Scientist: The site's most distinctive residue is a proline, in a loop just past a helix of the target, a secoisolariciresinol dehydrogenase-like protein from Pentapetalae. The binder is a nanobody, numbered sequentially along its chain.

Target: MAATAQVLTSITRRLEGKVALITGAASGIEECTAKLFSQNGAKVVIADVQDELGLSVVEAIGPINSTYVHYDVTNEDDVKNAVDKTISI

Starting binder: QVQLVESGGGLVQAGGSLRLSCTASGYTDGAYVMAWYRQAPGKERELVAAITKKGRADYADSVKGRFTISRDNTKNTVSLQMDSLKPEDTAVYYCNAERFDYVDYEIHTFWGQGTQVTVSS

Co-folded model of the target and the binder:
Amino acid sequence: MAATAQVLTSITRRLEGKVALITGAASGIEECTAKLFSQNGAKVVIADVQDELGLSVVEAIGPINSTYVHYDVTNEDDVKNAVDKTISI
Amino acid sequence: QVQLVESGGGLVQAGGSLRLSCTASGYTDGAYVMAWYRQAPGKERELVAAITKKGRADYADSVKGRFTISRDNTKNTVSLQMDSLKPEDTAVYYCNAERFDYVDYEIHTFWGQGTQVTVSS
């Protein structure tokens, strides 16, 4: 099942069982997206180059429903690793 | 190299308590997440509880209110206080640690050998 991105206006578990890879999620809109997705039942992979900030997003969401991966969009190995991590959970 | 050593397992009556402990050795900076998993016979390994370096703790629904995870970053130790134990909690419990390595930018995962918890009715 492909991951589905939706913005929800209420707390429901519409994303239960889904796994989302969210790039740039250490800050900004992407961080907010990660938090919203996890509130709706998704597990989220936080992909960023800002390692300390990305790890702090895992702290905020919780370690059962989130994880962090170092992700530089210009690095093919990082892209592959991020996808592999997302599939494995 | 990180090595994880669990202790505290054993046989206990239903309604009883056990405290599991796990010490990580080989590193001083600690893991960013430490966790307990369990595996009952014929079942897949499942996450029980996890705790971040700064103390955010999350639990599987099946153990909320009965189990408490805690960690001591100065001793690199994670503990699981298990109260109100049920026969369904019978499993091998595994300590797990995830450490972010700033040299290769990878999360490295380490597992303990496991400790048996048996809850009799």
């Amino acid at each position: 099942m492909a991951a589905t991105a939706q913005v929800l206006t209420s707390i429901t578990r519409r994303l239960e069982g889904k796994v989302a890879l969210i790039t740039g999620a250490a800050s900004g809109i992407e961080e907010c997206t990660a938090k919203l997705f996890s509130q709706n039942g998704a597990k989220v992979v936080i992909a960023d180059v800002q390692d300390e900030l990305g790890l702090s997003v895992v702290e905020a969401i919780g370690p059962i429903n989130s994880t962090y991966v170092h992700y530089d969009v210009t690095n093919e190995d990082d892209v592959k690793n991020a996808v592999d991590k997302t599939i494995s959970i | 190299q990180v090595q994880l050593v669990e202790s505290g397992g054993g046989l206990v009556q239903a309604g009883g308590s056990l405290r599991l402990s796990c010490t990580a050795s080989g590193y001083t900076d600690g893991a960013y997440v430490m966790a307990w998993y369990r595996q009952a016979p014929g079942k897949e390994r499942e996450l029980v509880a996890a705790i971040t370096k700064k103390g955010r703790a999350d639990y599987a629904d099946s153990v909320k209110g009965r189990f408490t995870i805690s960690r001591d970053n100065t001793k690199n130790t994670v503990s699981l206080q298990m109260d109100s134990l049920k026969p369904e909690d019978t499993a091998v419990y595994y300590c797990n640690a995830e450490r972010f390595d700033y040299v290769d930018y990878e999360i490295h995962t380490f597992w303990g050998q496991g400790t048996q918890v048996t809850v009799s009715s």

Colleague: That is the target's Pro63. The binder's Val33, Ala50, Thr52 and Asp58 surround it, while CDR3 reaches the target's Asp51, Tyr68 and His70. All the structures and outcomes here come from models, and none has been checked by experiment.

Scientist: Does changing valine 33 to alanine, glycine 55 to leucine and tyrosine 105 to tryptophan strengthen the binder's hold?

Colleague: No, predicted binding gets much weaker. Val33 originally rests on the target's Pro63, Gly55 grazes its Glu59, and Tyr105 lies against its His70. The mutant has no reliable placement, and the three mutations can't be separated.

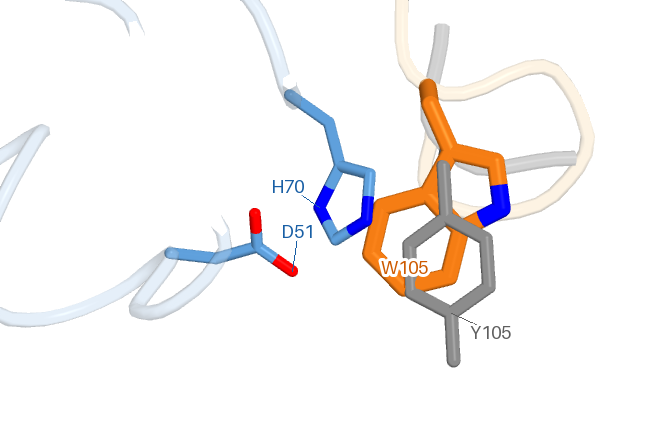
Tyrosine 105 to tryptophan near the target's Asp51 and His70, with the old side chain gray, the new one orange and target residues blue. Each close-up shows one of several predicted models, with close polar atoms joined by dashes; the description keeps to bonds found in a majority of the models.

Scientist: Gain, loss or no change from aspartate 58 to glutamate, phenylalanine 100 to valine and tyrosine 105 to leucine?

Colleague: A large predicted loss, with the docking left uncertain. Asp58 normally lies along the target's proline loop, and Phe100 against its Asp51, Tyr68 and His70. Removing the rings at 100 and 105 may cost surface contact, though no mutation is isolated.

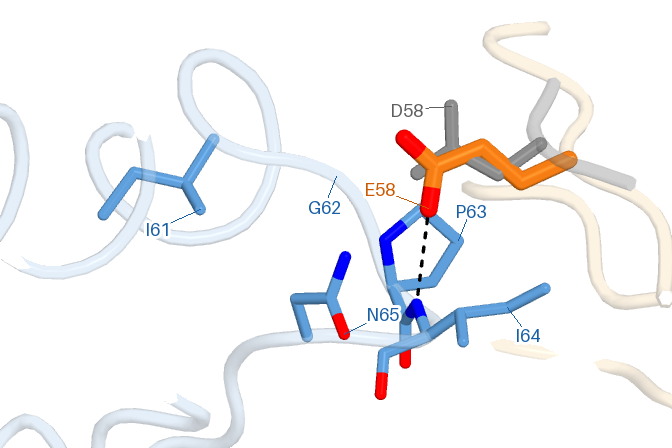
Aspartate 58 to glutamate beside the target's Gly62, Pro63 and Ile64.

Scientist: Are valine 33 to leucine and isoleucine 51 to valine expected to enhance or reduce affinity?

Colleague: Expected to do neither. Leucine keeps the nonpolar contact with the target's Pro63, while position 51 loses only a faint touch there. The binder's Tyr32 also drops its hydrogen bond to the target's Thr67. The starting design stays.

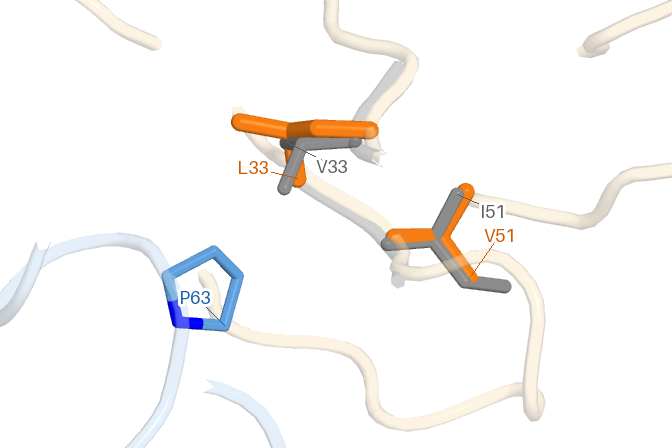
Valine 33 to leucine and isoleucine 51 to valine near the target's Pro63.

Scientist: What would you expect from alanine 50 to serine, threonine 52 to isoleucine and phenylalanine 100 to tyrosine?

Colleague: Expect much weaker binding, likely. No dependable arrangement emerges. Isoleucine cannot make Thr52's hydrogen bond to the target's Glu59, and the other mutations add hydroxyls beside its Pro63 and Tyr68. Any of these could contribute.

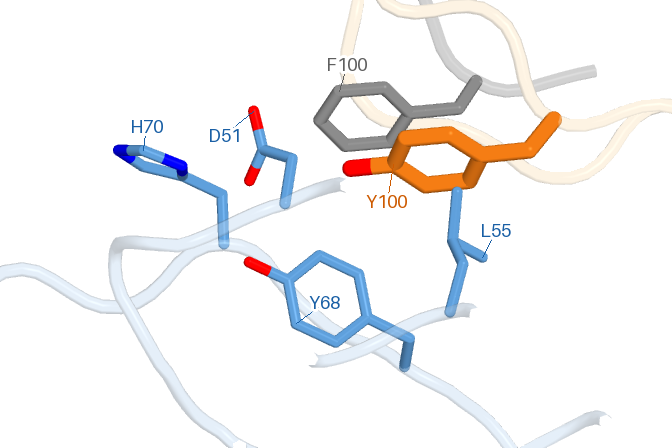
Phenylalanine 100 to tyrosine among the target's Asp51, Leu55, Tyr68 and His70.

Scientist: What's glutamate 98 to leucine likely to do to binding?

Colleague: Likely diminish it, and the mutant's position on the target becomes unclear. This CDR3 glutamate only brushes the target's Thr67, so its contacts don't explain the loss.

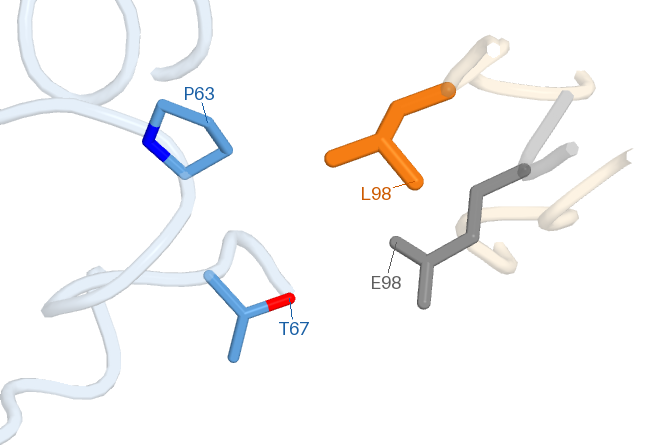
Glutamate 98 to leucine, with the target's Pro63 and Thr67.

Scientist: Does tyrosine 105 to serine tighten the hold?

Colleague: No, predicted binding stays roughly where it was. Serine still meets the target's His70, and the binder's Phe100 picks up the target's Leu55. The ring at 105 seems dispensable, but the starting design stands.

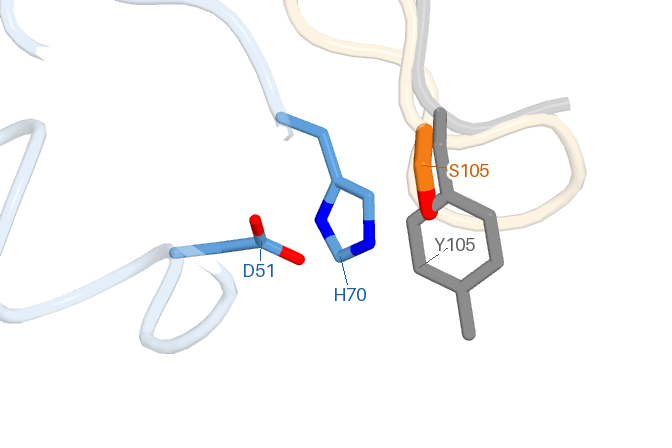
Tyrosine 105 to serine near the target's Asp51 and His70.

Scientist: Gain, loss or no change from aspartate 58 to arginine with tyrosine 105 to isoleucine?

Colleague: A large computed loss. The old contacts with the target's proline loop and His70 give way to an uncertain placement. Since 105 tolerates serine, the longer, oppositely charged residue at 58 is a suspect, but branched isoleucine could also matter.

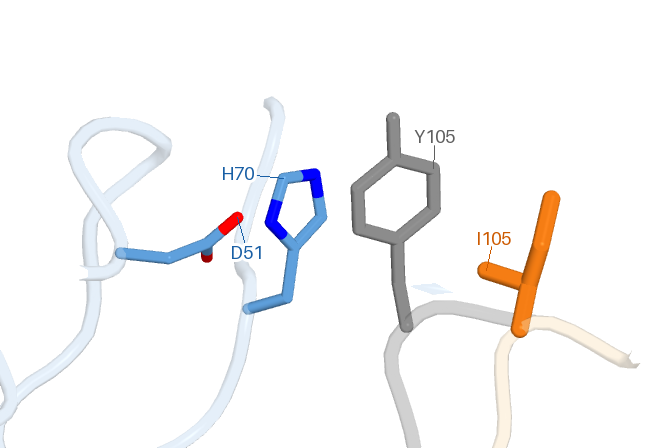
Tyrosine 105 to isoleucine near the target's Asp51 and His70, with the mutant laid onto the earlier design's pose.

Scientist: Should glutamate 106 to arginine enhance or reduce affinity?

Colleague: It's expected to enhance it greatly. The CDR3 glutamate hardly reaches the target's Asn81. Arginine settles against that residue, forms a salt bridge with the target's Asp78 and hydrogen-bonds to the backbone of its Asp77. A positive charge probably suits this acidic helix much better than a negative one. This becomes the best design so far.

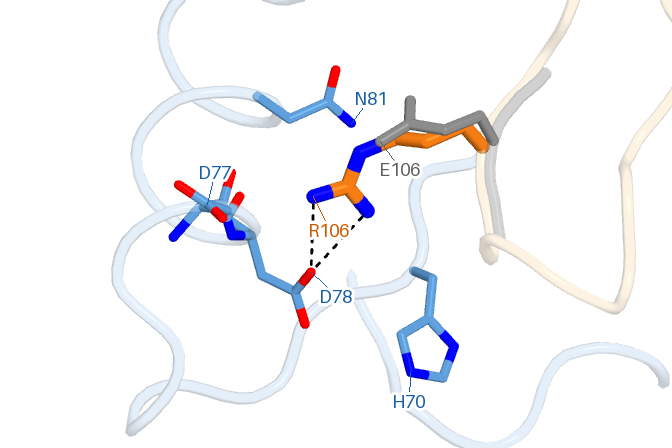
Glutamate 106 to arginine by the target's Asp77, Asp78 and Asn81.

Scientist: What would you expect if we add tyrosine 105 to arginine?

Colleague: Expect roughly unchanged binding. Arginine keeps the contact with the target's His70 and forms a salt bridge with its Asp51, while the binder's Phe100 and Tyr102 gain contact with the target's Leu55 and Glu52. Exposed charges must shed water to pair, which may offset the benefit. It isn't adopted here.

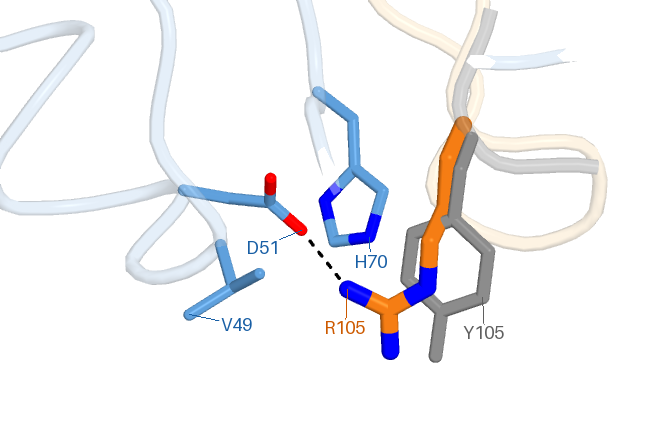
Tyrosine 105 to arginine near the target's Asp51 and His70.

Scientist: What's aspartate 58 to leucine likely to do?

Colleague: Likely diminish binding sharply. Aspartate lies along the target's Gly62, Pro63 and Ile64. With leucine the binder docks differently, bringing that side chain against the target's Leu55, Val58, Glu59 and Pro63. That nonpolar contact apparently fails to compensate for the shift.

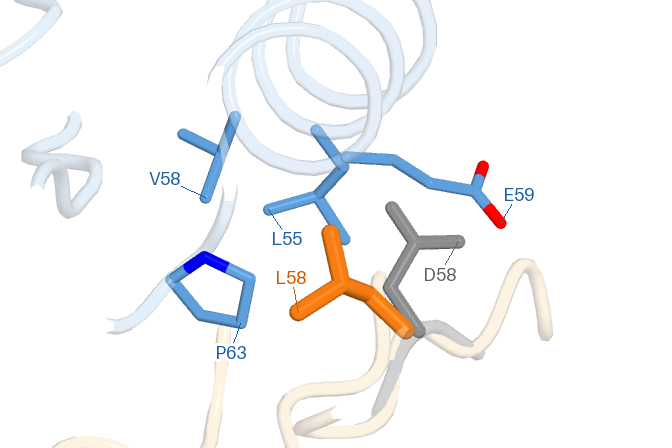
Aspartate 58 to leucine by the target's Leu55, Val58, Glu59 and Pro63, with the old binder laid onto the new pose.

Scientist: Does tyrosine 105 to arginine together with isoleucine 107 to asparagine strengthen the hold?

Colleague: Yes, it strengthens predicted binding. Arg105 again pairs with the target's Asp51. Where isoleucine skims the target's Tyr68, asparagine's amide hydrogen-bonds to that strand's backbone. The binder's Glu98 gains a salt bridge to the target's Lys85, though Arg106 loses its backbone hydrogen bond. Arg105 alone changes little, which points to Asn107 or the pairing. Both join the best design so far.

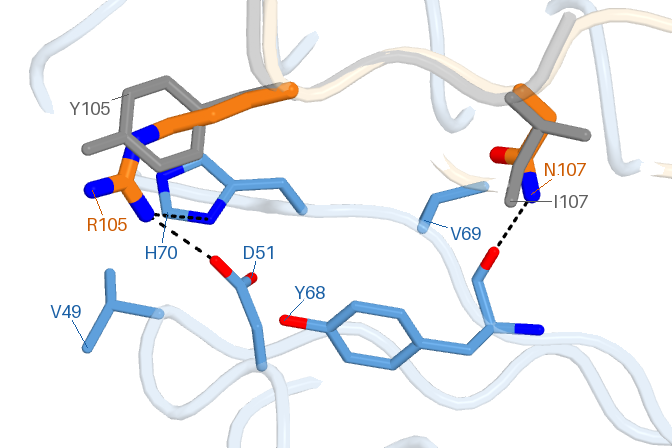
Tyrosine 105 to arginine and isoleucine 107 to asparagine by the target's Asp51, Tyr68 and His70.

Scientist: Gain, loss or no change from tyrosine 102 to phenylalanine?

Colleague: No predicted change. Without the hydroxyl, the hydrogen bond to the target's Glu52 goes, but the ring stays against its Asp51 and Glu52 and now reaches its Leu55. The trade looks even, and tyrosine stays.

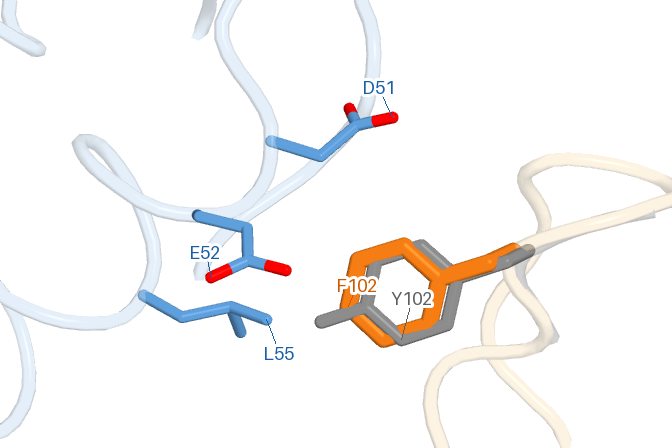
Tyrosine 102 to phenylalanine beside the target's Asp51, Glu52 and Leu55.

Scientist: Are tyrosine 32 to tryptophan, aspartate 58 to tyrosine and arginine 106 to serine enhancing or reducing?

Colleague: Expected to be strongly reducing. The new rings keep their predecessors' partners, the target's Leu55 and Val58 for position 32 and its proline loop for 58. Serine, however, gives up the target's Asp78 and Asn81, and CDR2 loses some of its grip around the loop. The missing salt bridge is a plausible cause, though it isn't isolated.

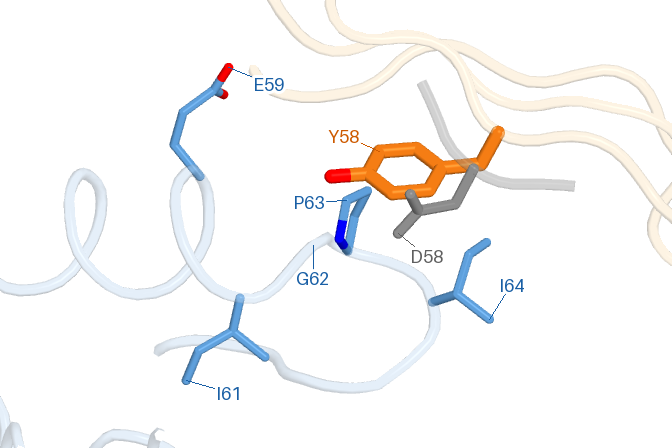
Aspartate 58 to tyrosine along the target's Gly62, Pro63 and Ile64.

Scientist: What would you expect from glutamate 98 to serine, tyrosine 102 to asparagine and arginine 106 to histidine?

Colleague: Expect far weaker binding, likely. Ser98 loses the salt bridge to the target's Lys85, and Asn102 lets go of its Asp51 and Glu52. His106, shorter than arginine and mostly uncharged, keeps the target's Asn81 but not its Asp78. These CDR3 losses may add up.

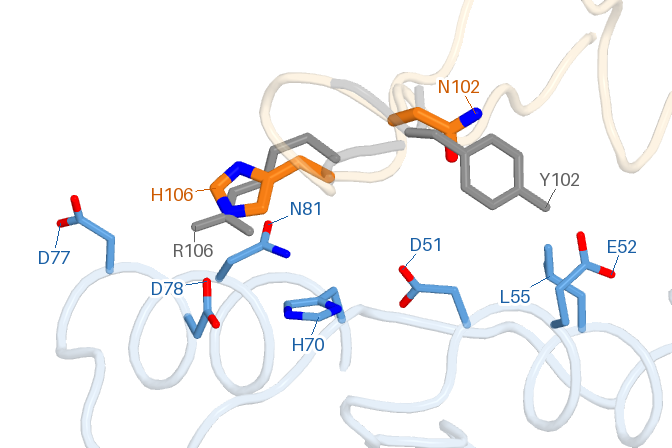
Arginine 106 to histidine and tyrosine 102 to asparagine, with the target's Asp51, Glu52, Asp78 and Asn81.

Scientist: What's aspartate 58 to leucine likely to do now, with Arg105 and Asn107 present?

Colleague: Likely diminish binding sharply again. The binder shifts, and position 58 leaves the target's proline loop for its helical Leu55, Val58 and Glu59. The added CDR3 contacts seem unable to preserve the arrangement.

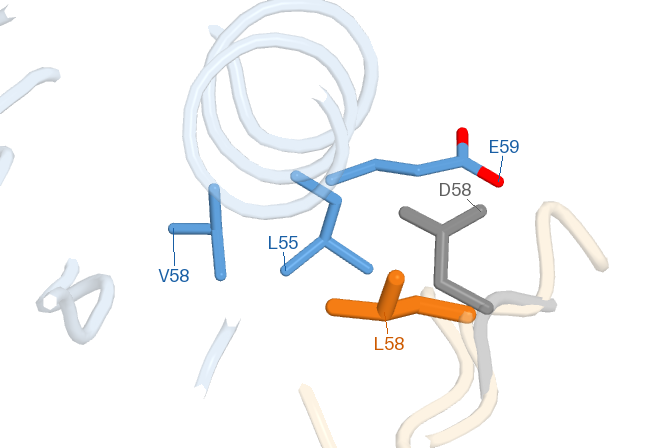
Aspartate 58 to leucine by the target's Leu55, Val58 and Glu59, with the old binder laid onto the new pose.

Scientist: Do arginine 56 to histidine, tyrosine 102 to phenylalanine and asparagine 107 to leucine strengthen the hold?

Colleague: No, modelled binding stays about level. Arg56 hydrogen-bonds to the target's backbone at Glu59, Ala60 and Ile61, whereas histidine keeps the Glu59 bond and adds contact with Pro63. Phe102 reaches the target's Leu55, and Leu107 loses the bond to its Tyr68, so that bond seems not to be essential here. None is carried forward.

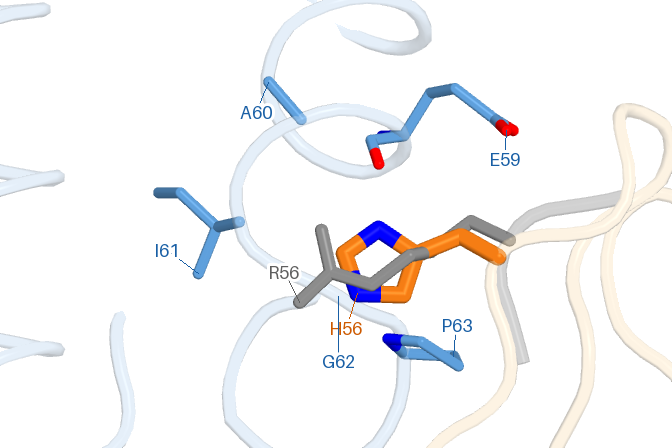
Arginine 56 to histidine beside the target's Glu59, Ala60, Ile61, Gly62 and Pro63.

Scientist: Gain, loss or no change from threonine 52 to histidine with aspartate 58 to glutamine?

Colleague: No computed change. His52 trades threonine's hydrogen bond to the target's Glu59 for one to the backbone of its Leu55. Gln58 stays on the loop and adds backbone bonds at the target's Ile64 and Asn65. Gains and losses may cancel, and the best design so far stands.

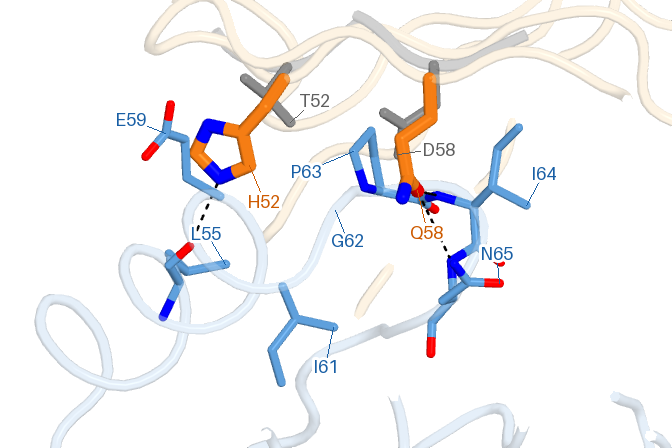
Aspartate 58 to glutamine and threonine 52 to histidine near the target's Leu55, Glu59, Ile64 and Asn65.

Scientist: Should aspartate 58 to leucine, arginine 99 to leucine and tyrosine 102 to phenylalanine together enhance or reduce affinity?

Colleague: They're expected to enhance it. This time Leu58 rests on the target's Pro63, a good nonpolar match, and Phe102 again reaches its Leu55. The binder's Ala50 and Thr52 gain contact with the target's Ile64 and Gly62. Position 99 has no lasting target contact before or after. Alone, Leu58 is unfavorable and Phe102 neutral, so the combination seems to matter, perhaps through Leu99 shaping CDR3. All three are kept.

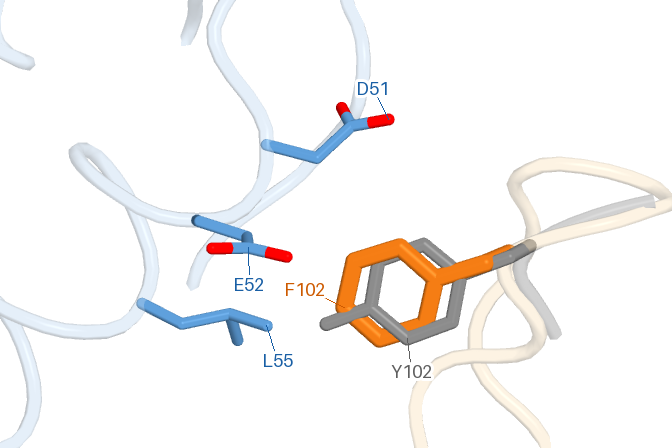
Tyrosine 102 to phenylalanine by the target's Asp51, Glu52 and Leu55.

Scientist: What would you expect from aspartate 104 to threonine?

Colleague: Expect roughly unchanged binding. Neither side chain at this CDR3 position stays in touch with the target, and aspartate remains.

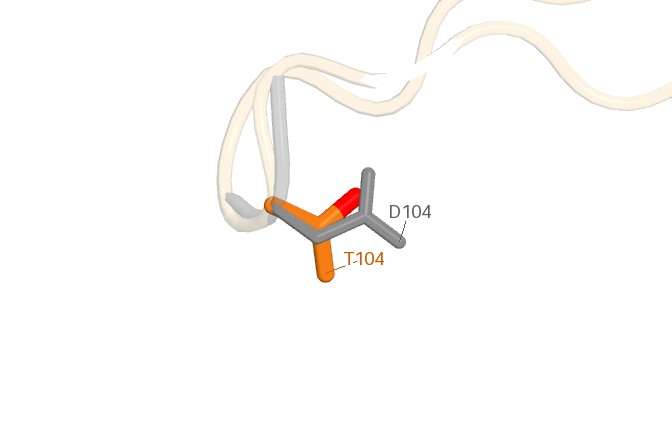
Aspartate 104 to threonine, with no target residue close enough to draw.

Scientist: Which design is best overall?

Colleague: The one with Leu58, Leu99, Phe102, Arg105, Arg106 and Asn107. It is predicted to bind far better than the start, with a confidently modelled interface.

Final binder: QVQLVESGGGLVQAGGSLRLSCTASGYTDGAYVMAWYRQAPGKERELVAAITKKGRALYADSVKGRFTISRDNTKNTVSLQMDSLKPEDTAVYYCNAELFDFVDRRNHTFWGQGTQVTVSS

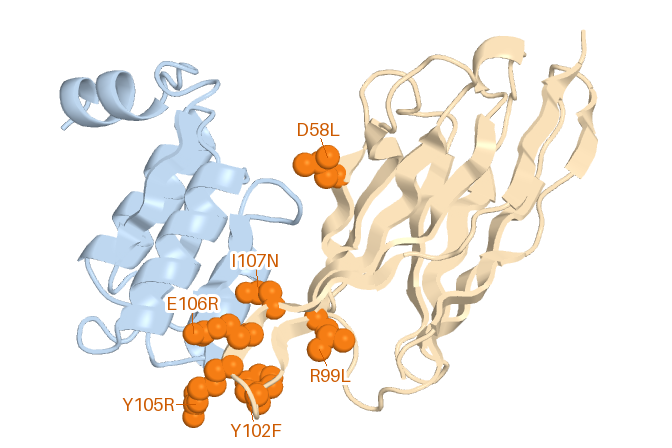
The whole final complex, with the target pale blue, the binder pale orange and side chains that differ from the start as orange spheres.

Scientist: So what does this target want from a binder?

Colleague: The predictions favor, most clearly, arginine at binder position 106, facing the target's Asp78. They also favor Arg105 near the target's Asp51 when paired with Asn107, an amide for the backbone of its Tyr68. The best design keeps aromatic rings at 100 and 102 over the target's Asp51 and Leu55. Compact side chains at 33, 50 and 52 cradle the target's Pro63, while 52 and 56 offer hydrogen bonds to the neighboring helix.

The predictions argue against an acid at 106, against leucine replacing Glu98, and against shortening 98, 102 and 106 together. Position 58 depends on its company, with leucine favored there only alongside Leu99 and Phe102.